Mutating a nanobody against a bacterial DUF86 domain-containing protein

The nanobody covered a mostly helical surface of a bacterial DUF86 domain-containing protein, where a hydrophobic pocket lay among exposed aromatic and charged side chains. All structures and binding outcomes here were computed, not measured.

Target sequence: MIIPLNKEVILSRIREIEKGKEKLLRFKDYSLEEFKSGENFAIAEHYLRRALEAVFDIGNHILSRIPGIRVSTYKDIALKLGEYGIIPGKFAKEVLVKMAGYRNRLVHFYAEVSIEELYYIIQNNLNDFDEYLKYIKDLLENPEKFGLTLE

Starting nanobody: QVQLQESGGGLVQAGGSLRLSCAVSGSLWGLITIGWYRQAPGKQREFVASITIFGGTNYRDSVKGRFTISRDNAKNTVYLQMNSLKPEDTAVYYCNAHELVDYDTGDEYDYWGQGTQVTVSS

In silico complex, binder last:
């Protein structure tokens, strides 16, 4: 029995990723010194964490509709998305696995997370969300290409 | 997909200066330390200098006071300013990026540039 994808669940998570990216882009023109001031770190951490969680919420939803797949970690989700051809295997292994690792850092090692590392991600990694969303939007437009259906 | 592109090597007289650059591209999500290593003919590769994402620096004792490592976060580029160069500094200089991705699992990655030749004539 094939269980259809819930398009509205996926779209809701896409909106969370896009919102998070939009908020983080506000800091892209900041110098490191400007970023260090005020509540910028806390705001950036909040939106980055939510965007990363939404990435894996989408992945978990898609994989839950494929019979026999069990995942327990975000790293598992990243690897399975590549294995089953939902996203390119190279992107899964070289980018998405690292995004899973960073989300774990934000949750489990928050006291050690520095302003400088968030600043680096804002300057260099926000396009990784766009690439992920490109693959997810292709899935939503062409679900049969992936052996899936929409409800 | 991570790439390190070195530049700035060349031939210089003893006492002279060179500035090496390492441009970093690709997706690095972890804790990043960028460093320079060097290898002279017939010798093992040795550490020269490093800089963390936090701005902390370390130097090989023999280059302290002569070499300065710095980082431009906006350009994702690391520089090694080499002053008071000596013939014993002659080597191929390699840029390295070390990425600690997940503290919990201990996942780490190392990336290496192609190297740039530095030759110091007496």
């Amino acid at each position: 029995m094939i269980i259809p994808l819930n398009k509205e669940v996926i779209l809701s998570r896409i909106r969370e990723i896009e919102k998070g990216k939009e908020k983080l882009l506000r800091f892209k023109d900041y110098s490191l010194e400007e970023f260090k001031s005020g509540e910028n770190f806390a705001i950036a951490e909040h939106y980055l964490r939510r965007a990363l969680e939404a990435v894996f919420d989408i992945g978990n939803h898609i994989l839950s509709r494929i019979p026999g797949i069990r995942v327990s970690t975000y790293k598992d989700i990243a690897l399975k998305l590549g294995e089953y051809g939902i996203i390119p295997g190279k992107f899964a292994k070289e980018v998405l696995v690292k995004m899973a690792g960073y989300r774990n850092r934000l949750v489990h090692f928050y006291a050690e997370v520095s302003i400088e590392e968030l600043y680096y991600i804002i300057q260099n990694n926000l396009n990784d969300f766009d690439e992920y969303l490109k693959y997810i939007k292709d899935l939503l437009e062409n679900p049969e290409k992936f052996g899936l259906t929409l409800e | 997909q991570v790439q390190l592109q070195e530049s700035g090597g060349g031939l210089v007289q003893a006492g002279g200066s060179l500035r090496l650059s390492c441009a970093v591209s690709g997706s690095l999500w972890g804790l990043i330390t960028i460093g320079w290593y060097r290898q002279a003919p017939g010798k093992q590769r040795e550490f020269v200098a490093s800089i963390t994402i936090f701005g902390g620096t370390n130097y090989r004792d023999s280059v302290k006071g002569r070499f300065t490592i710095s980082r431009d976060n906006a350009k994702n580029t690391v520089y090694l300013q080499m002053n008071s160069l000596k013939p014993e500094d002659t080597a191929v200089y390699y840029c390295n990026a070390h990425e600690l991705v997940d503290y919990d699992t201990g996942d780490e990655y190392d990336y290496w540039g192609q190297g740039t030749q530095v030759t110091v004539s007496s």

Residues are numbered sequentially along each chain, not by an antibody scheme. The nanobody's CDR1 lay over the pocket, CDR2 and part of the framework met the region around target Y120, and CDR3 stretched past target K98 to F109. Each trial mutated the working design, the best so far, and was compared with it.

Trial 1 combined W29F and E99Y and ranked far worse. Binder W29 had nestled among target L48, L52, K98, M99, Y102, I121, N125 and F129 and hydrogen-bonded to D128, while binder E99 had formed a salt bridge with target K98. The variant could not be placed reliably. Phenylalanine lacks tryptophan's size and ring NH, and tyrosine lacks glutamate's charge, so either loss could have mattered.

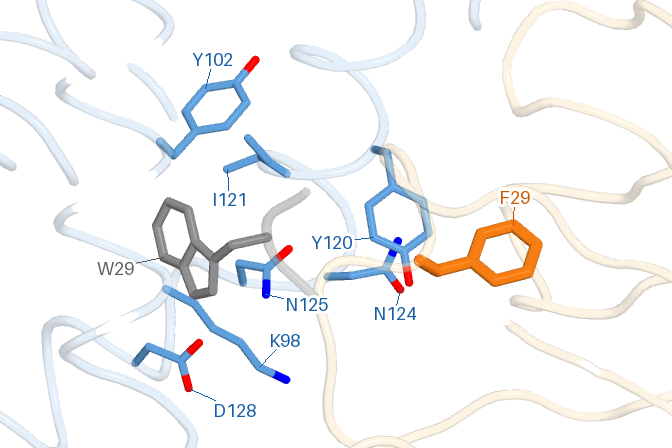
W29F laid onto the earlier design's pose, with the old side chain gray, the new one orange, and target residues including Y102, I121 and D128 blue. Throughout, dashed lines are the polar contacts of just the one model drawn; the text follows the consensus of the predictions, so the two can differ.

In trial 2, S27T with D107Y weakened predicted binding. Binder S27 had touched target V95 and hydrogen-bonded to D128, with a backbone hydrogen bond to K98, and binder D107 had paired with target K75. The new pose was uncertain, but threonine's methyl may have crowded its site, and tyrosine could not preserve the salt bridge.

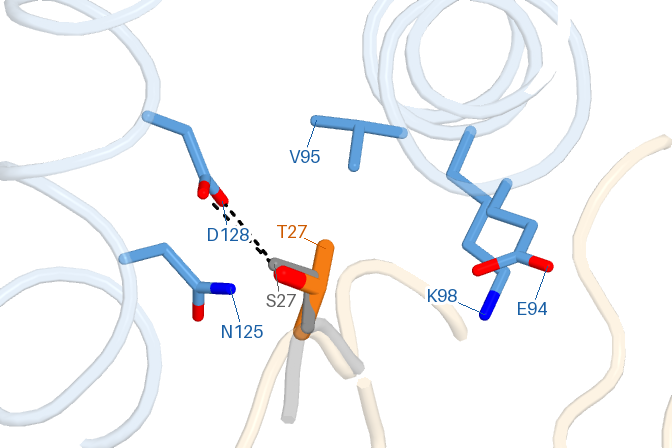
S27T beside target V95, K98 and D128.

Trial 3 made D107N alone, which ranked worse and gave no dependable pose. Asparagine keeps roughly the shape of aspartate without its charge, suggesting that attraction to target K75 mattered in this design.

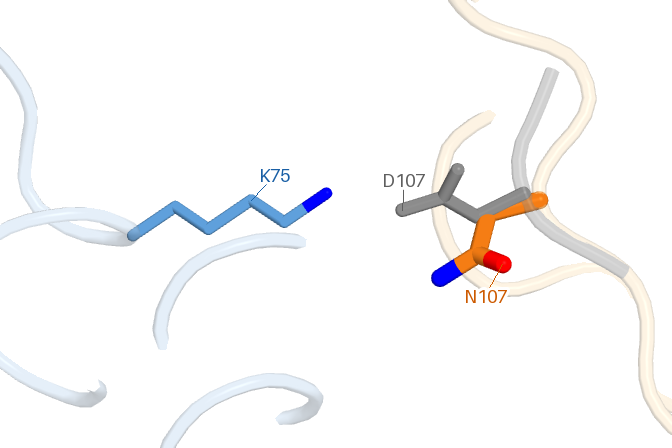
D107N with target K75.

Trial 4, V101I with Y103D, was predicted to be tolerated, ranking about level, and was not kept. Isoleucine rested against target K98 as valine had. Aspartate gave up the tyrosine's packing against target R105 and F109 and sat near the like-charged target E112. The ring therefore seemed dispensable, unless isoleucine offset its loss.

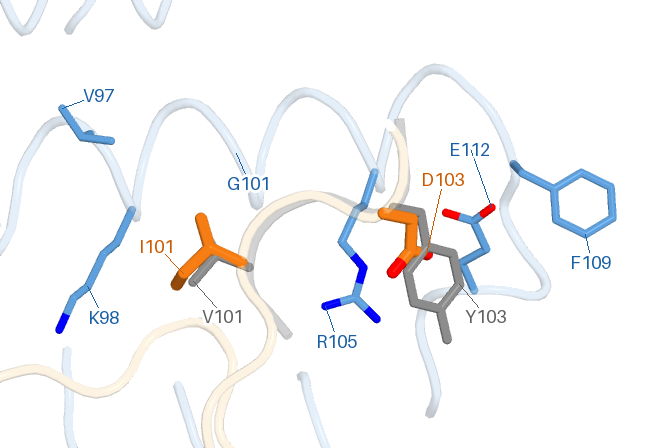
V101I and Y103D with target K98, R105, F109 and E112.

With S27E and V101L in trial 5, predicted binding was far weaker, and the pose was unresolved. Glutamate put a longer, negative side chain where serine had hydrogen-bonded to target D128, making repulsion plausible. Leucine was a milder change beside target K98, but its share was not isolated.

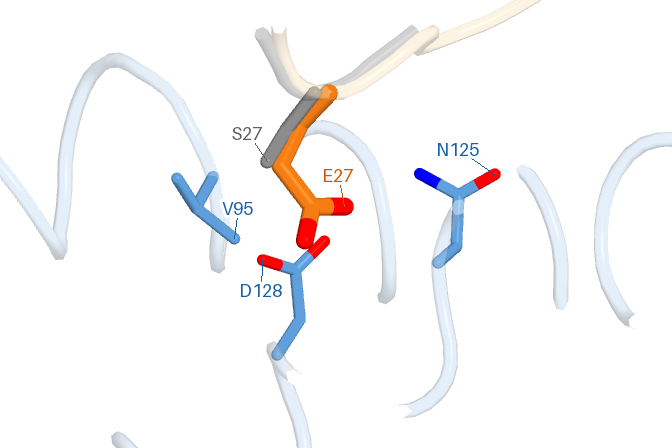
S27E laid onto the earlier pose, near target V95, N125 and D128.

Trial 6 paired L31K with Y103S and was predicted to be severely damaging. Binder L31 had lain against target R105 and E117, and binder Y103 against target R105 and F109. No trustworthy pose emerged. Since losing the ring had been tolerated in trial 4, a positive lysine near target R105 seemed the likelier cause.

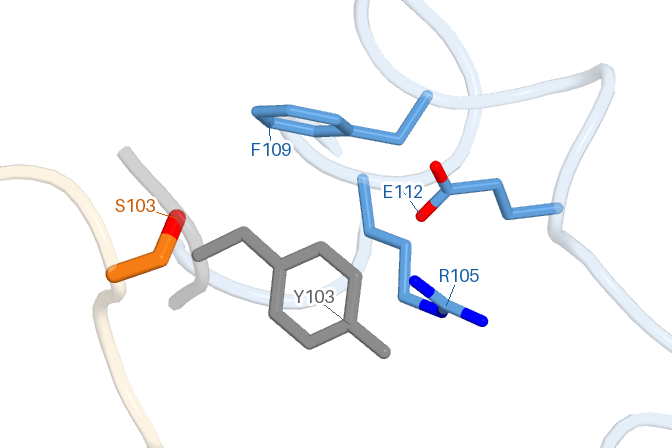
Y103S laid onto the earlier pose, near target R105, F109 and E112.

Y109E and Y111L, in trial 7, ranked far worse and left the placement uncertain. Both tyrosines had engaged target K98, binder Y109 by packing and Y111 by a hydrogen bond. Glutamate might have attracted the lysine, but apparently could not replace what the two rings supplied.

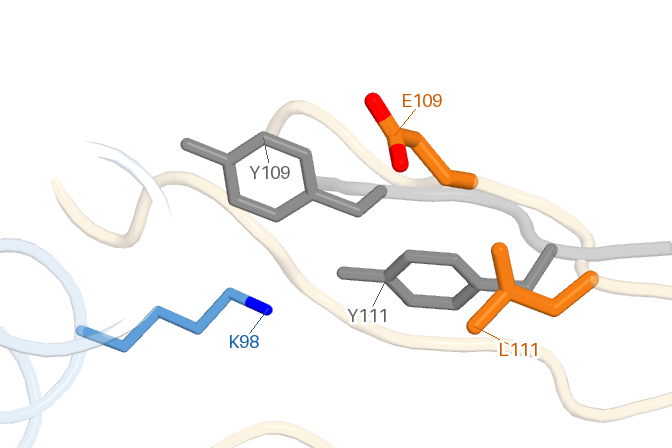
Y109E and Y111L with target K98.

Trial 8 introduced Y103L and Y111R, and predicted binding fell sharply. The mutations removed a ring from target R105 and F109 and exchanged a hydrogen-bond partner of target K98 for a positive charge. Repulsion from that lysine was possible, though there was no reliable pose to check.

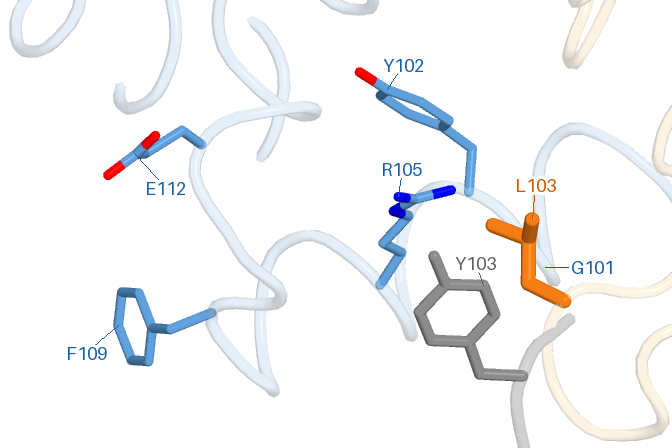
Y103L with target Y102, R105 and F109.

In trial 9, L28I with L31P ranked about the same and was not carried forward. Isoleucine retained the packing against target Y120 and the backbone hydrogen bond to N125. Proline still touched target R105 but no longer E117. Binder I53 also came away from target Y120, and binder N76 lost its hydrogen bond to that residue and its packing against N124, suggesting some latitude at this edge.

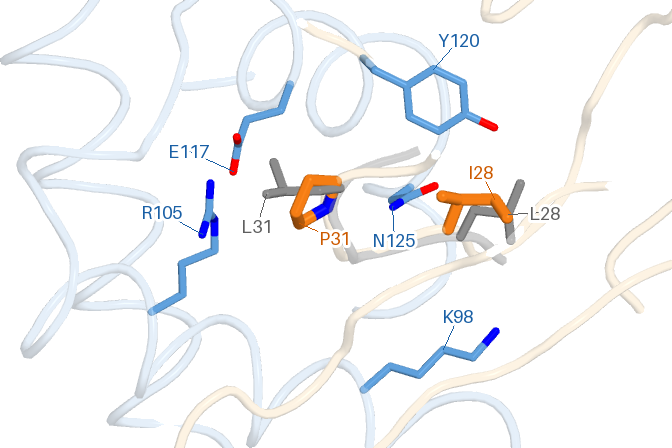
L28I and L31P with target R105, E117, Y120 and N125.

Trial 10, V101R plus Y103M, was predicted to be highly damaging. Valine had offered target K98 a small nonpolar surface, and tyrosine had covered target R105 and F109. The new contacts could not be established, but an arginine among these basic residues was a plausible liability.

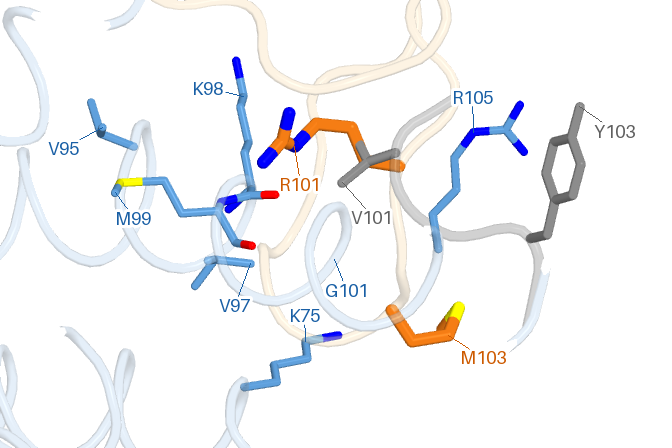
V101R and Y103M laid onto the earlier pose, near target K75, K98 and R105.

For V101T and Y111S in trial 11, predicted binding was much weaker, with no settled pose. Both original residues had contacted target K98. Threonine is more polar than valine, and serine was probably too short to reproduce the tyrosine's hydrogen bond.

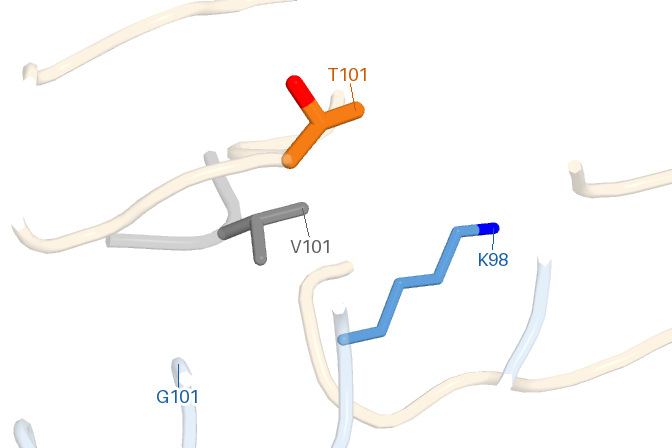
V101T laid onto the earlier pose, near target K98 and G101.

Trial 12 made the single mutation I32D, which ranked better and entered the working design. Isoleucine had leaned on target Y120, whereas aspartate made no consistent contact with the target. The gain belonged to this mutation, but its contacts did not explain it.

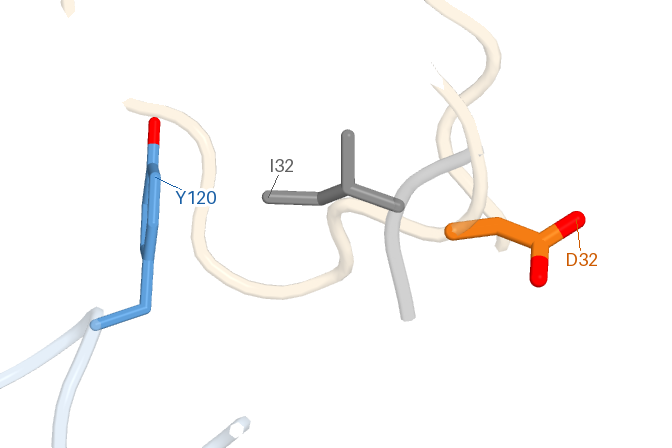
I32D with target Y120.

Trial 13 added L28Y and W29I to that design and ranked far worse. Binder L28 had touched target Y120, and binder W29 had filled the pocket. The variant's placement was doubtful. Isoleucine probably left the pocket underfilled and could not replace the hydrogen bond to target D128, though the bulky tyrosine may also have interfered.

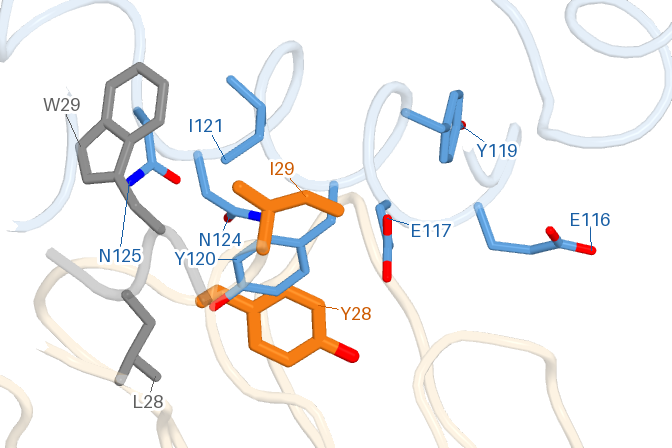
L28Y and W29I laid onto the earlier pose, near target Y120, I121 and N125.

In trial 14, L28F and L31F together were predicted to be very damaging. In the working design, both leucines now lay against target Y120. No convincing pose was found, and two rigid rings may have been too much to fit around that tyrosine.

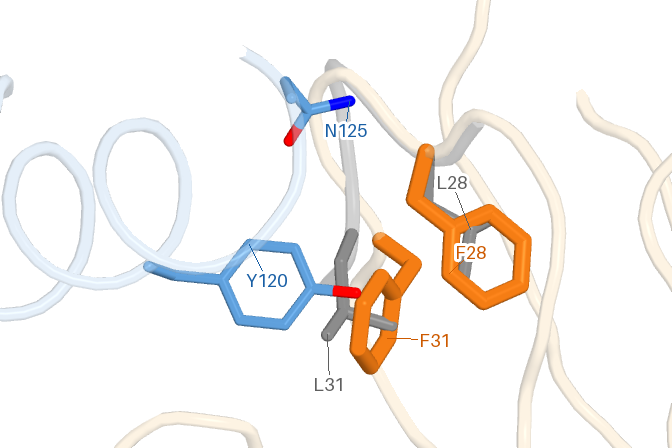
L28F and L31F with target Y120 and N125.

Trial 15 combined L28M with F54S and was predicted to be advantageous, so both were kept. Methionine maintained the packing against target Y120, though the backbone hydrogen bond to N125 disappeared. Phenylalanine had pressed against target S114, while serine only grazed S114 and E116. A flexible chain beside the tyrosine or a small polar residue at this polar edge could have helped, but the trial did not separate them.

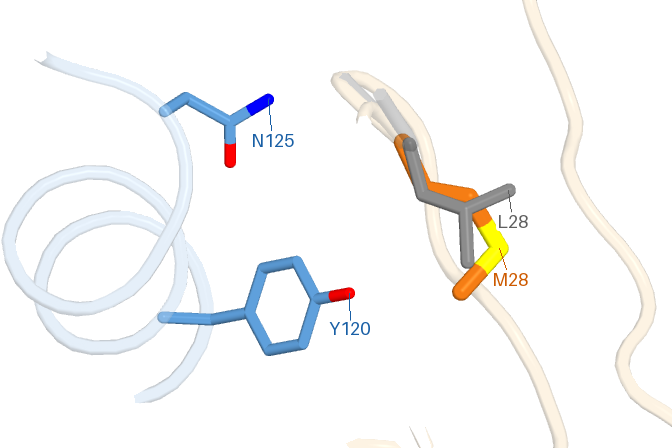
L28M with target Y120 and N125.

M28E alone, in trial 16, made predicted binding far weaker and the pose unreliable. Glutamate has a similar reach to methionine, so its charge was probably a poor substitute for nonpolar contact with target Y120.

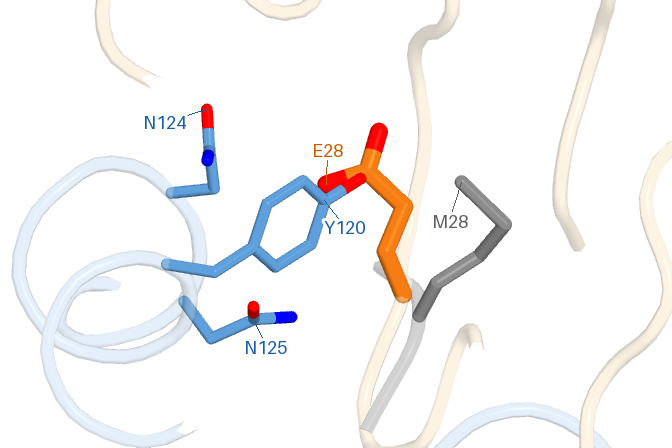
M28E with target Y120, N124 and N125.

Trial 17 joined M28F to the reversion D32I and ranked far worse. Both new side chains met target Y120, and the backbone hydrogen bond to target N125 returned. However, binder L31 left target Y120, binder N73 left target Y119, and binder L100 lost a backbone hydrogen bond to target R105. Added bulk may have displaced neighbors, and the reversion also removed a previously favorable mutation.

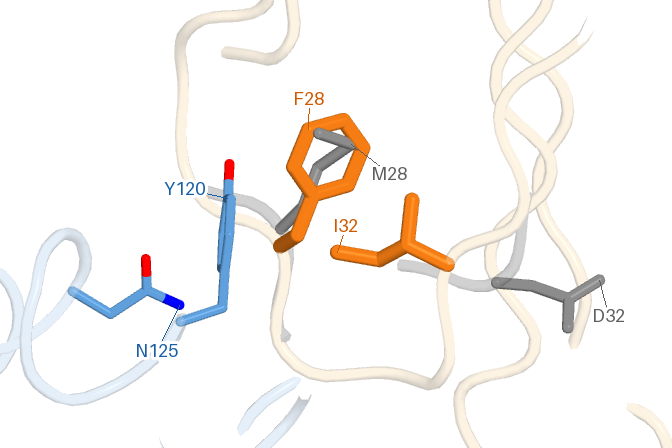
M28F and D32I with target Y120 and N125.

Trial 18 made I34T and E108Y, ranked far better, and became the working design. Neither position had a persistent target contact before or after. Elsewhere, binder N73 gained packing against target Y120 and a backbone hydrogen bond to N124, binder Y103 reached target G101, and binder L100 lost its backbone hydrogen bond to target R105. The loops may have settled differently, but the contacts did not show which mutation was responsible.

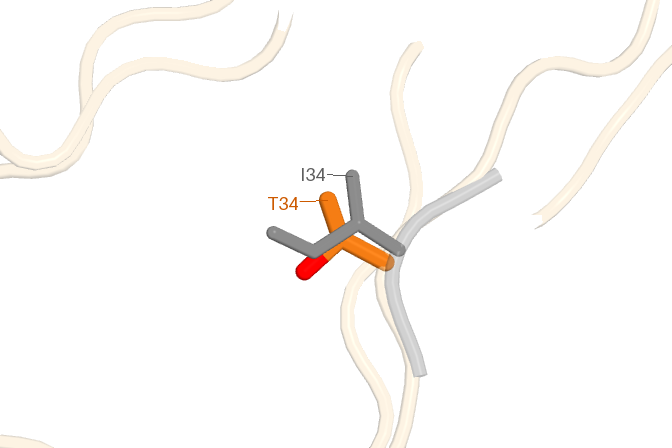
I34T, with no target residue close enough to be drawn.

The best design overall carried L28M, I32D, I34T, F54S and E108Y. It ranked far better than the start, and its interface was predicted with confidence.

Final nanobody: QVQLQESGGGLVQAGGSLRLSCAVSGSMWGLDTTGWYRQAPGKQREFVASITISGGTNYRDSVKGRFTISRDNAKNTVYLQMNSLKPEDTAVYYCNAHELVDYDTGDYYDYWGQGTQVTVSS

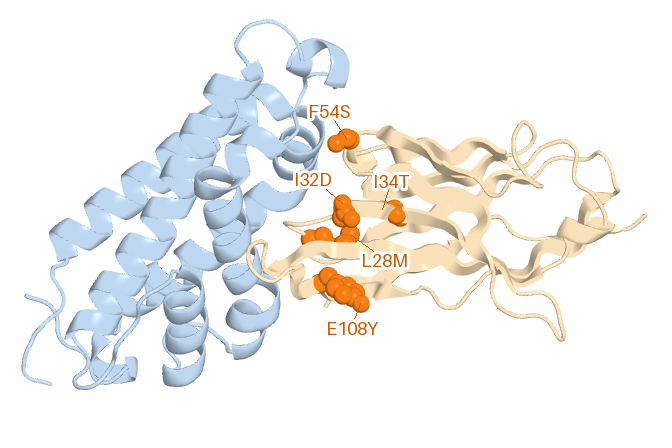
The whole final complex, with the target pale blue, the nanobody pale orange and the side chains that differ from the start as orange spheres.

Taken together, the predictions favored a binder with tryptophan at 29, filling the pocket and hydrogen-bonding to target D128, and a small serine at 27 sharing that partner. Around target K98 they favored an acid at binder position 99, a compact hydrophobic residue at 101, and tyrosines at 109 and 111. These preferences were inferred from contacts and paired mutations. An acid facing target K75 also appeared useful, supplied by binder D107 at the start and D102 in the final complex.

Around target Y120, the predictions favored nonaromatic, hydrophobic side chains at binder positions 28 and 31, supported by I53 and the framework residues N73 and N76. Aspartate was preferred to isoleucine at 32, and threonine at 34 with tyrosine at 108 helped without steady target contact. The changes to avoid, on these predictions, were shrinking binder W29, putting an acid at 27 or 28, crowding target Y120 with rings, and adding positive charge near target K98 or R105.